# Side-chain replacements in a nanobody modelled against Cx9C motif-containing protein 4

The starting design was a 116-residue nanobody (VHH), modelled against mitochondrial Cx9C motif-containing protein 4 from Agaricomycotina, possibly a single domain of it. All structures and outcomes here came from structure prediction rather than measurement, and real binding may differ.

Target sequence: MSLILLYFSACALQSCLNKHTYTPEKCSTHMRDLYQCCAEFYESTGDKGESTACPMPNVTRRWLKSHPPDAVK

Starting nanobody sequence: QVQLVESGGGLVQPGGRLRLSCAASGFLSIFAVIQWYRQSPGTERELVAAILLITGTTDYGDSVKGRFTISRDNAKTTVYLEMNSLKPEDTATYYCSAVDMGTRYWGRGTQVTVSS

This is the structural model for those sequences.
């Protein structure tokens, strides 16, 4: 995962949260996309990379495990 | 992991003002949204104000718009709710909440009572 894709995902989430500050759950797709980018970033760096846009490696993997793709509300 | 502690509640007369504080400890990401909710006995919890912590963008419920102001300190560790022109219907327990990357945290609440 390139840092460019991680940056775009972080910007997309921030933009969505600015638009939907009262209802941040509307940004769940952007949230999941960022988590996925963070997981790929950690895999490519052996959990040694750091980004202010990413939760810790174990938090990232745990969240994705509990929120599988295409989970409908 | 993240703890939120509200303070500043109390008893005020109608037309009065109060400022609530929410002190956050632990790690919040740059995507954290801080919200104030309130709840009166026998009612559902009502969202009254929200702030995107990193940018300072705010939004408000219709019942408090123009009377309440949400803000944050420069260090972004404390969020405030300034409440002006208070009415008896503003009487409630006020809860600070943080939503960060899909995880929601709650404070224990602080009581606001508006009465003669």
């Amino acid at each position: 995962m390139s840092l460019i894709l991680l940056y775009f995902s972080a910007c997309a989430l921030q933009s969505c949260l600015n638009k939907h500050t009262y209802t941040p759950e509307k940004c769940s797709t952007h949230m999941r996309d960022l988590y996925q980018c963070c997981a790929e970033f950690y895999e490519s760096t052996g959990d040694k990379g750091e980004s202010t846009a990413c939760p810790m490696p174990n938090v990232t993997r745990r969240w994705l495990k509990s929120h599988p793709p295409d989970a409908v509300k | 992991q993240v703890q939120l502690v509200e303070s500043g509640g109390g008893l005020v007369q109608p037309g009065g003002r109060l400022r609530l504080s929410c002190a956050a400890s632990g790690f919040l990401s740059i995507f954290a949204v801080i919200q104030w909710y309130r709840q009166s006995p026998g009612t559902e919890r009502e969202l009254v104000a929200a702030i995107l912590l990193i940018t300072g963008t705010t939004d408000y419920g219709d019942s408090v718009k123009g009377r309440f102001t949400i803000s944050r300190d420069n260090a972004k560790t404390t969020v405030y709710l300034e409440m002006n022109s208070l009415k008896p219907e503003d009487t409630a327990t006020y809860y600070c909440s943080a939503v960060d990357m899909g995880t929601r945290y709650w404070g224990r609440g602080t009581q606001v009572t508006v009465s003669s």

Residues are numbered sequentially along each chain, without an antibody numbering scheme. The nanobody's CDR1 set Phe31 against a largely hydrophobic patch of the target, while CDR2 lay along the target's helical Gln14, Leu17 and Asn18. The target's loop residue Tyr22 was held by CDR1, CDR2 and the framework, and Met101 in CDR3 rested on the target's Leu34, Tyr35 and Pro55. Each candidate was built from the running best and compared with it.

## 1. Phe31 to Ile and Asp59 to Asn

The nanobody's Phe31 (CDR1) packed against the target's Ala10, Leu13, Gln14, Leu17, Leu34 and Ala53, and its Asp59 (CDR2) against the target's Tyr22. With both replaced, computed binding went down sharply, and no reliable pose emerged. Isoleucine may have covered too little of the hydrophobic patch, but the loss of charge at position 59 could also have mattered.

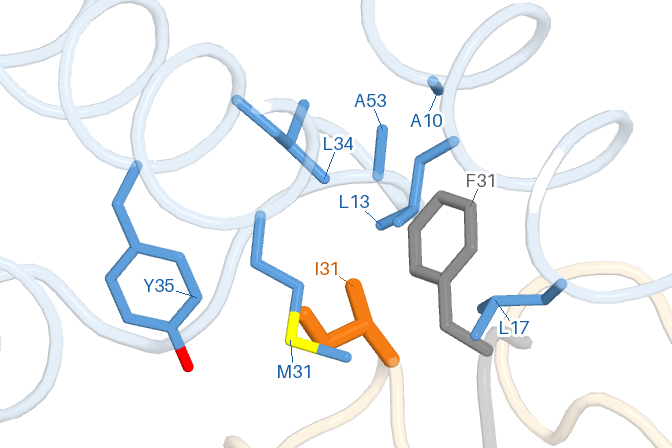
Phe31 to Ile near the target's Leu13, Leu17 and Leu34, with the old side chain gray, the new one orange and target residues blue. In every panel, a dashed line is a polar contact in that particular model; the description keeps to bonds found in a majority of the models.

## 2. Val99 to Gly and Gly102 to Leu

Both replacements fell in CDR3, where Val99 grazed the target's Pro24 and Gly102 only just reached its Met31 and Trp63. Computed binding went far down, leaving the complex without a dependable model. Removing valine may have loosened the loop, although this candidate could not separate the two effects.

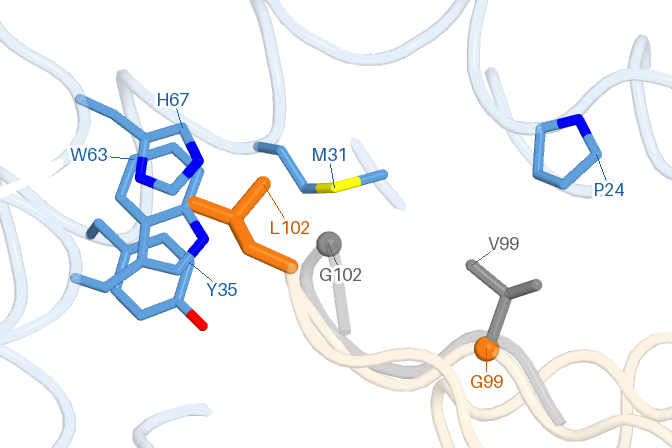
Val99 to Gly and Gly102 to Leu, laid onto the earlier pose near the target's Pro24, Met31 and Trp63.

## 3. Ala50 to Arg

Ala50 in CDR2 sat against the target's Thr21 and Tyr22. Arginine sent computed binding steeply down, and the nanobody's placement became uncertain. A space suited to a methyl group probably could not take a long, charged side chain.

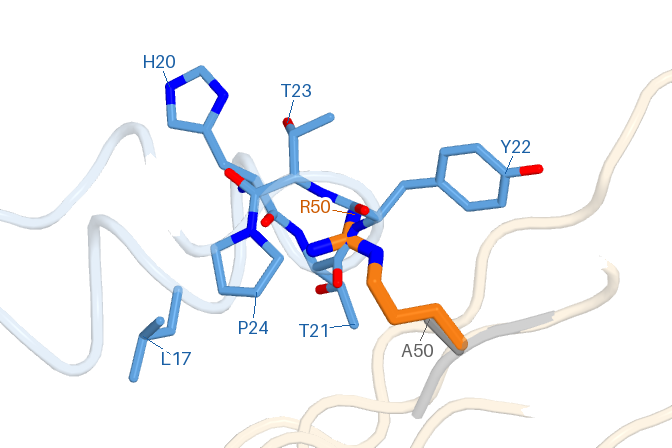
Ala50 to Arg, laid onto the earlier pose beside the target's Thr21 and Tyr22.

## 4. Gln35 to Tyr and Leu52 to Phe

Gln35 (CDR1) hydrogen-bonded to the backbone of the target's Tyr22, while Leu52 (CDR2) packed against the target's Leu17 and Asn18. The pair brought computed binding down by a wide margin, with no credible binding mode. Either ring might have crowded the interface, and tyrosine would be unlikely to reproduce the glutamine's hydrogen bond.

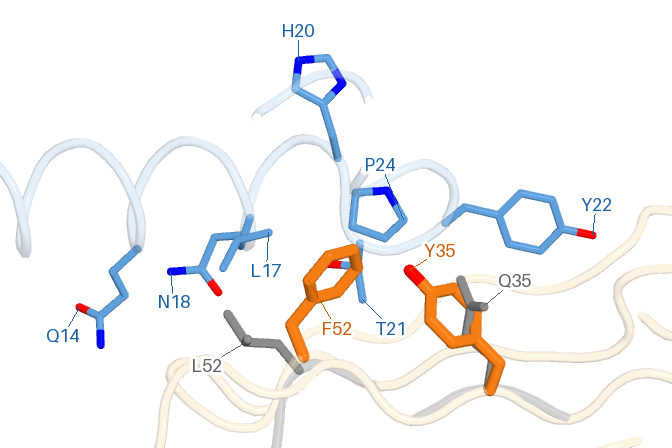
Gln35 to Tyr and Leu52 to Phe, laid onto the earlier pose near the target's Leu17, Asn18 and Tyr22.

## 5. Leu52 to Phe

Here only the nanobody's Leu52, which lay on the target's Leu17 and Asn18, was replaced. Computed binding again went down heavily, without a settled pose. Phenylalanine was therefore damaging by itself, perhaps because a flat, rigid ring fitted the helix surface less well than leucine. The separate effect of Gln35 to Tyr remained unknown.

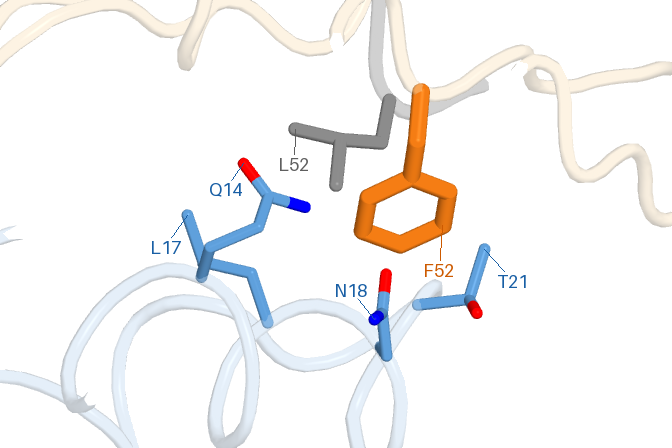
Leu52 to Phe beside the target's Gln14, Leu17, Asn18 and Thr21.

## 6. Gly102 to Tyr

Gly102 in CDR3 made only marginal contact with the target's Met31 and Trp63. With tyrosine there, computed binding went down markedly, and the model could not place the nanobody reliably. The long ring and its polar hydroxyl may have been a poor match for the space beside those residues.

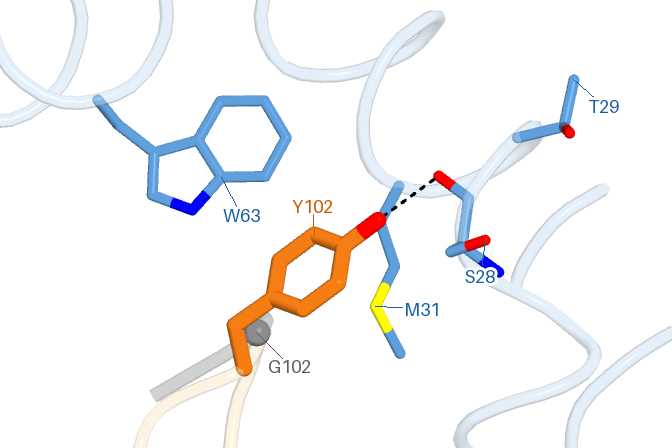
Gly102 to Tyr near the target's Ser28, Met31 and Trp63.

## 7. Thr57 to His

Thr57 in CDR2 packed against the target's Asn18 and hydrogen-bonded to it. Computed binding went up with histidine, and this candidate became the running best. His57 still packed on Asn18, but now hydrogen-bonded both to that residue's backbone and to the target's Thr21. The imidazole reaches farther than a threonine hydroxyl and has two nitrogens, which probably let it bridge the helix and the following loop.

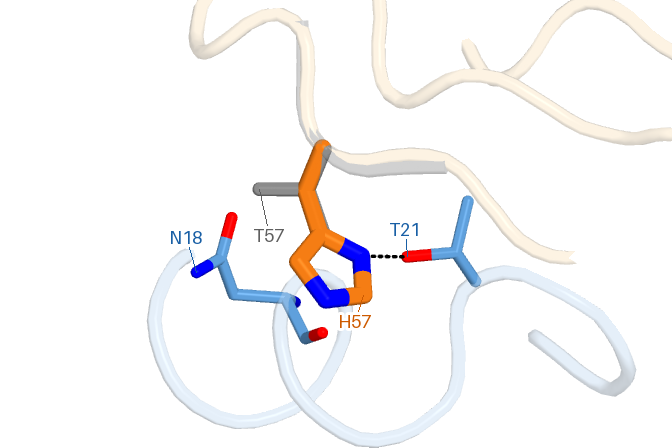
Thr57 to His beside the target's Asn18 and Thr21.

## 8. Leu52 to Arg

In the His57 design, Leu52 of CDR2 still rested on the target's Leu17 and Asn18. A large downward shift in computed binding followed its replacement, and no trustworthy pose was found. Arginine would bring a charge against the nonpolar Leu17. Together with the phenylalanine result, this suggested a need for a moderately sized aliphatic side chain.

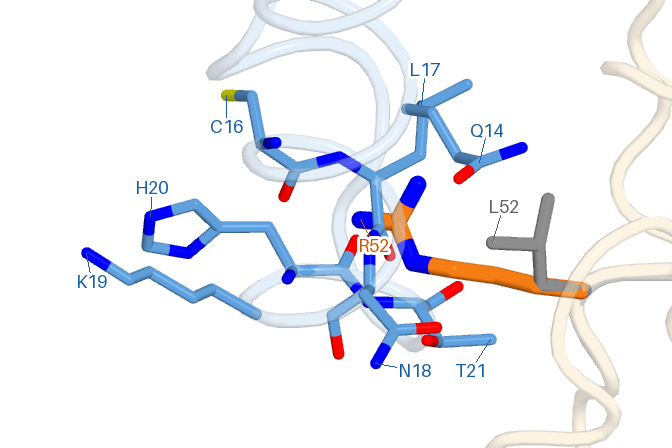
Leu52 to Arg, laid onto the earlier pose near the target's Leu17 and Asn18.

## 9. His57 to Ala

The nanobody's His57 packed on the target's Asn18 and formed hydrogen bonds with its backbone and with Thr21. Computed binding went down on shortening it to alanine. Ala57 kept the packing on Asn18 but made neither hydrogen bond, supporting the inference that the polar contacts accounted for histidine's advantage.

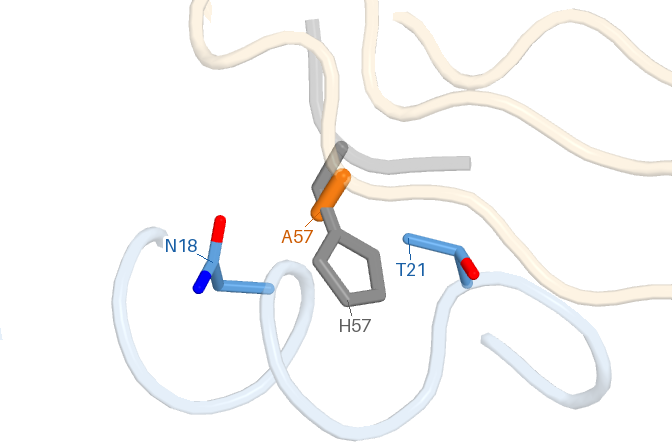
His57 to Ala beside the target's Asn18 and Thr21.

## 10. Asp59 to Trp

Asp59 in CDR2 lay against the target's Tyr22. Tryptophan drove computed binding far down and left the pose unresolved. Although aromatic rings can stack, Tyr22 was already closely surrounded by nanobody residues, and there may have been no room for an indole.

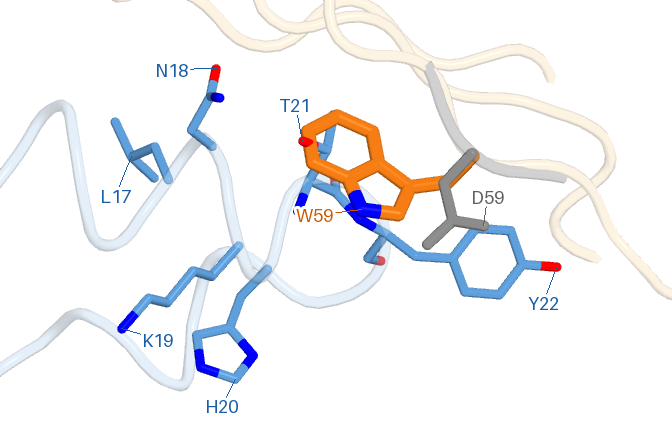
Asp59 to Trp, laid onto the earlier pose near the target's Thr21 and Tyr22.

## 11. Val33 to Leu

Val33 in CDR1 lightly brushed the target's Leu17, Thr21 and Pro24. The addition of one carbon took computed binding down sharply, and no convincing complex formed. Such light contacts did not readily explain the result; leucine may have overfilled the gap or disturbed the nanobody's own packing.

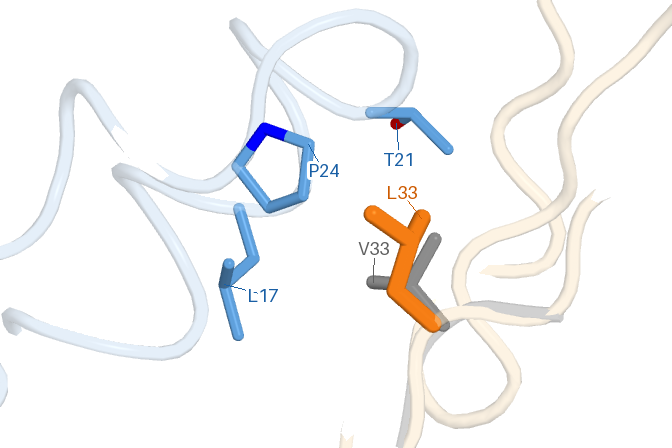
Val33 to Leu, laid onto the earlier pose near the target's Leu17, Thr21 and Pro24.

## 12. Gln35 to Asn

The amide of Gln35 in CDR1 hydrogen-bonded to the backbone of the target's Tyr22. With asparagine, computed binding went down a long way, and the docking was unreliable. The same amide on a side chain one methylene shorter probably could not reach its partner.

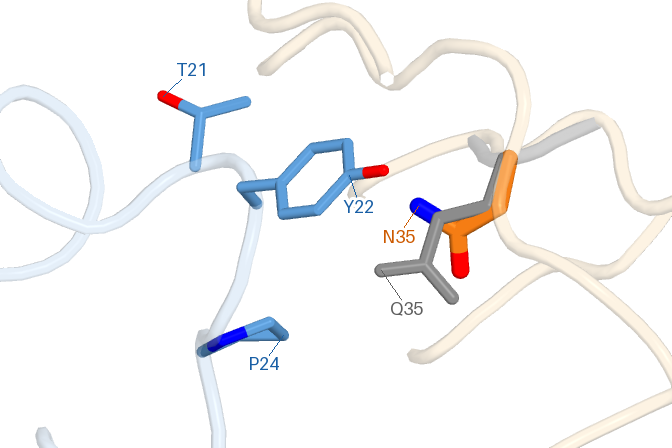
Gln35 to Asn, laid onto the earlier pose near the target's Thr21, Tyr22 and Pro24.

## 13. His57 to Ile

His57 in CDR2 linked the target's Asn18 and Thr21 through hydrogen bonds. Computed binding went down steeply for the isoleucine candidate, which had no dependable pose. Alanine had also lacked those bonds yet kept a pose, so the further penalty may have come from placing nonpolar bulk against polar groups.

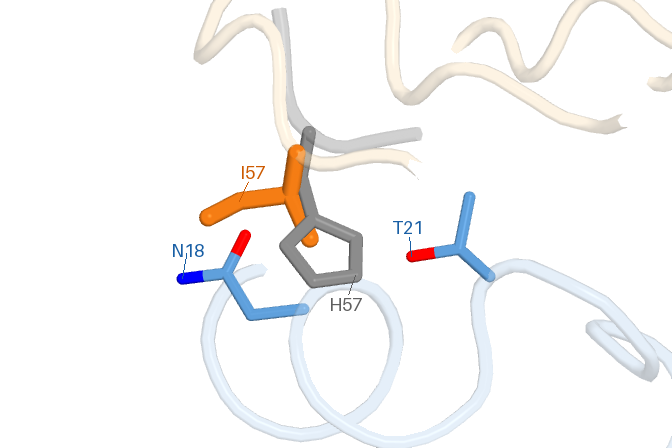
His57 to Ile beside the target's Asn18 and Thr21.

## 14. Gly102 to Leu

Gly102 in CDR3, at the fringe of the target's Met31 and Trp63, was replaced alone in the His57 design. Computed binding went up substantially, making this the running best. Leu102 packed against the target's Glu25, Ser28, Met31 and Trp63, apparently filling a space that glycine left empty and tyrosine did not fit.

Elsewhere, the nanobody's Val33 gained packing on the target's Thr21, and its Gln35 gained a hydrogen bond to the Thr21 backbone. A backbone hydrogen bond to the target's Tyr22 passed from framework Leu47 to Val48. The nanobody's Phe31 lost contact with the target's Gln14, and its His57 lost the bond to Thr21. The result pointed to Val99 to Gly as the liability in candidate 2, although that candidate also lacked His57.

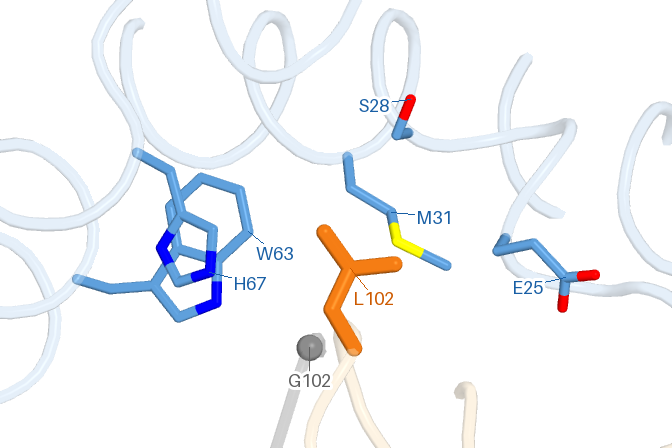
Gly102 to Leu among the target's Glu25, Ser28, Met31, Trp63 and His67.

## 15. Phe31 to Val and Gln35 to Val

In CDR1, Phe31 covered the target's Ala10, Leu13, Leu17, Leu34 and Ala53, and Gln35 bonded to the target backbone at Thr21 and Tyr22. Two valines brought computed binding far down, with no well-defined pose. Valine offers less hydrophobic surface than phenylalanine and has no side-chain hydrogen bonding, so either replacement could have been responsible.

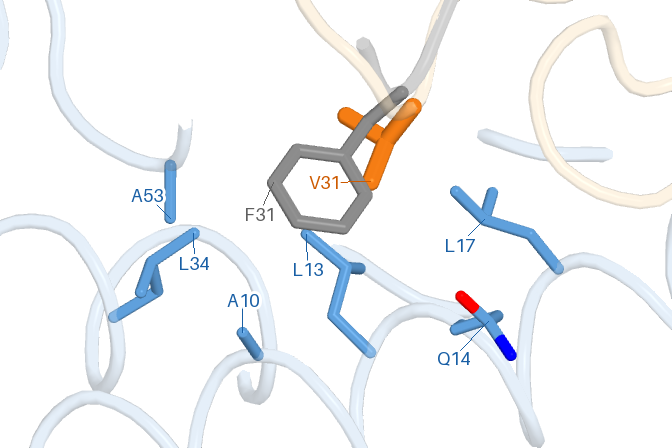
Phe31 to Val, laid onto the earlier pose near the target's Leu13, Leu17, Leu34 and Ala53.

## 16. Leu28 to Pro and Thr55 to Ser

Leu28 (CDR1) had no steady contact with the target, whereas Thr55 (CDR2) packed on the target's Gln14 and Asn18 and hydrogen-bonded to the latter. Computed binding went up, and both replacements entered the running best.

Pro28 just grazed the target's Pro55 and Val59. Ser55 kept the Gln14 contact and the hydrogen bond but no longer packed on Asn18. The nanobody's Met101 gained packing on the target's Pro55 and Val59 and lost it on Leu13, while its Phe31 and Leu52 lost contact with the target's Ala53 and Asn18, respectively. Proline may have stiffened CDR1, but the contacts offered no clear explanation, and neither replacement was tested alone.

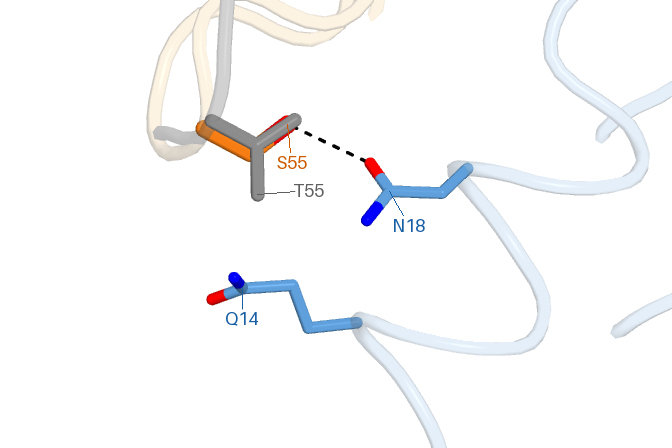
Thr55 to Ser beside the target's Gln14 and Asn18.

## The final design

Candidate 16 was the best overall, carrying Leu28 to Pro, Thr55 to Ser, Thr57 to His and Gly102 to Leu. Its computed binding was far above that of the starting design, and its interface was confidently predicted. In the final model, the contact of Phe31 with the target's Gln14 and the bond from His57 to the target's Thr21 were both present again.

Final nanobody sequence: QVQLVESGGGLVQPGGRLRLSCAASGFPSIFAVIQWYRQSPGTERELVAAILLISGHTDYGDSVKGRFTISRDNAKTTVYLEMNSLKPEDTATYYCSAVDMLTRYWGRGTQVTVSS

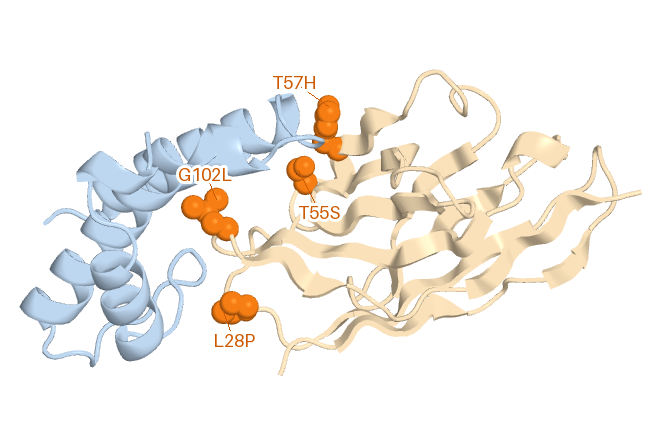
The final complex, with the target pale blue, the nanobody pale orange and side chains that differ from the start as orange spheres.

## What the predictions favored against this target

The predictions favored well-fitted hydrophobic side chains on the target's helices. The nanobody's Phe31 covered the patch around Leu13, Leu17 and Leu34, and its Leu52 rested on Leu17. In CDR3, Met101 lay against the target's Tyr35, Pro55, Val59 and Trp63, and leucine at 102 filled the space beside Met31 and Trp63, giving the one large gain.

Around the target's Asn18, Thr21 and Tyr22, they favored polar groups of the right reach: glutamine at nanobody position 35, histidine at 57 and a small hydroxyl side chain at 55. The nanobody's Val33, Ala50 and Asp59 packed closely here, and its framework backbone hydrogen-bonded to Tyr22.

They disfavored added bulk at nanobody positions 33, 50 and 59, phenylalanine or arginine at 52, tyrosine at 102, a shorter amide at 35 and nonpolar residues at 57. Shrinking Phe31 or Val99 also appeared risky, although both were tested only alongside another replacement.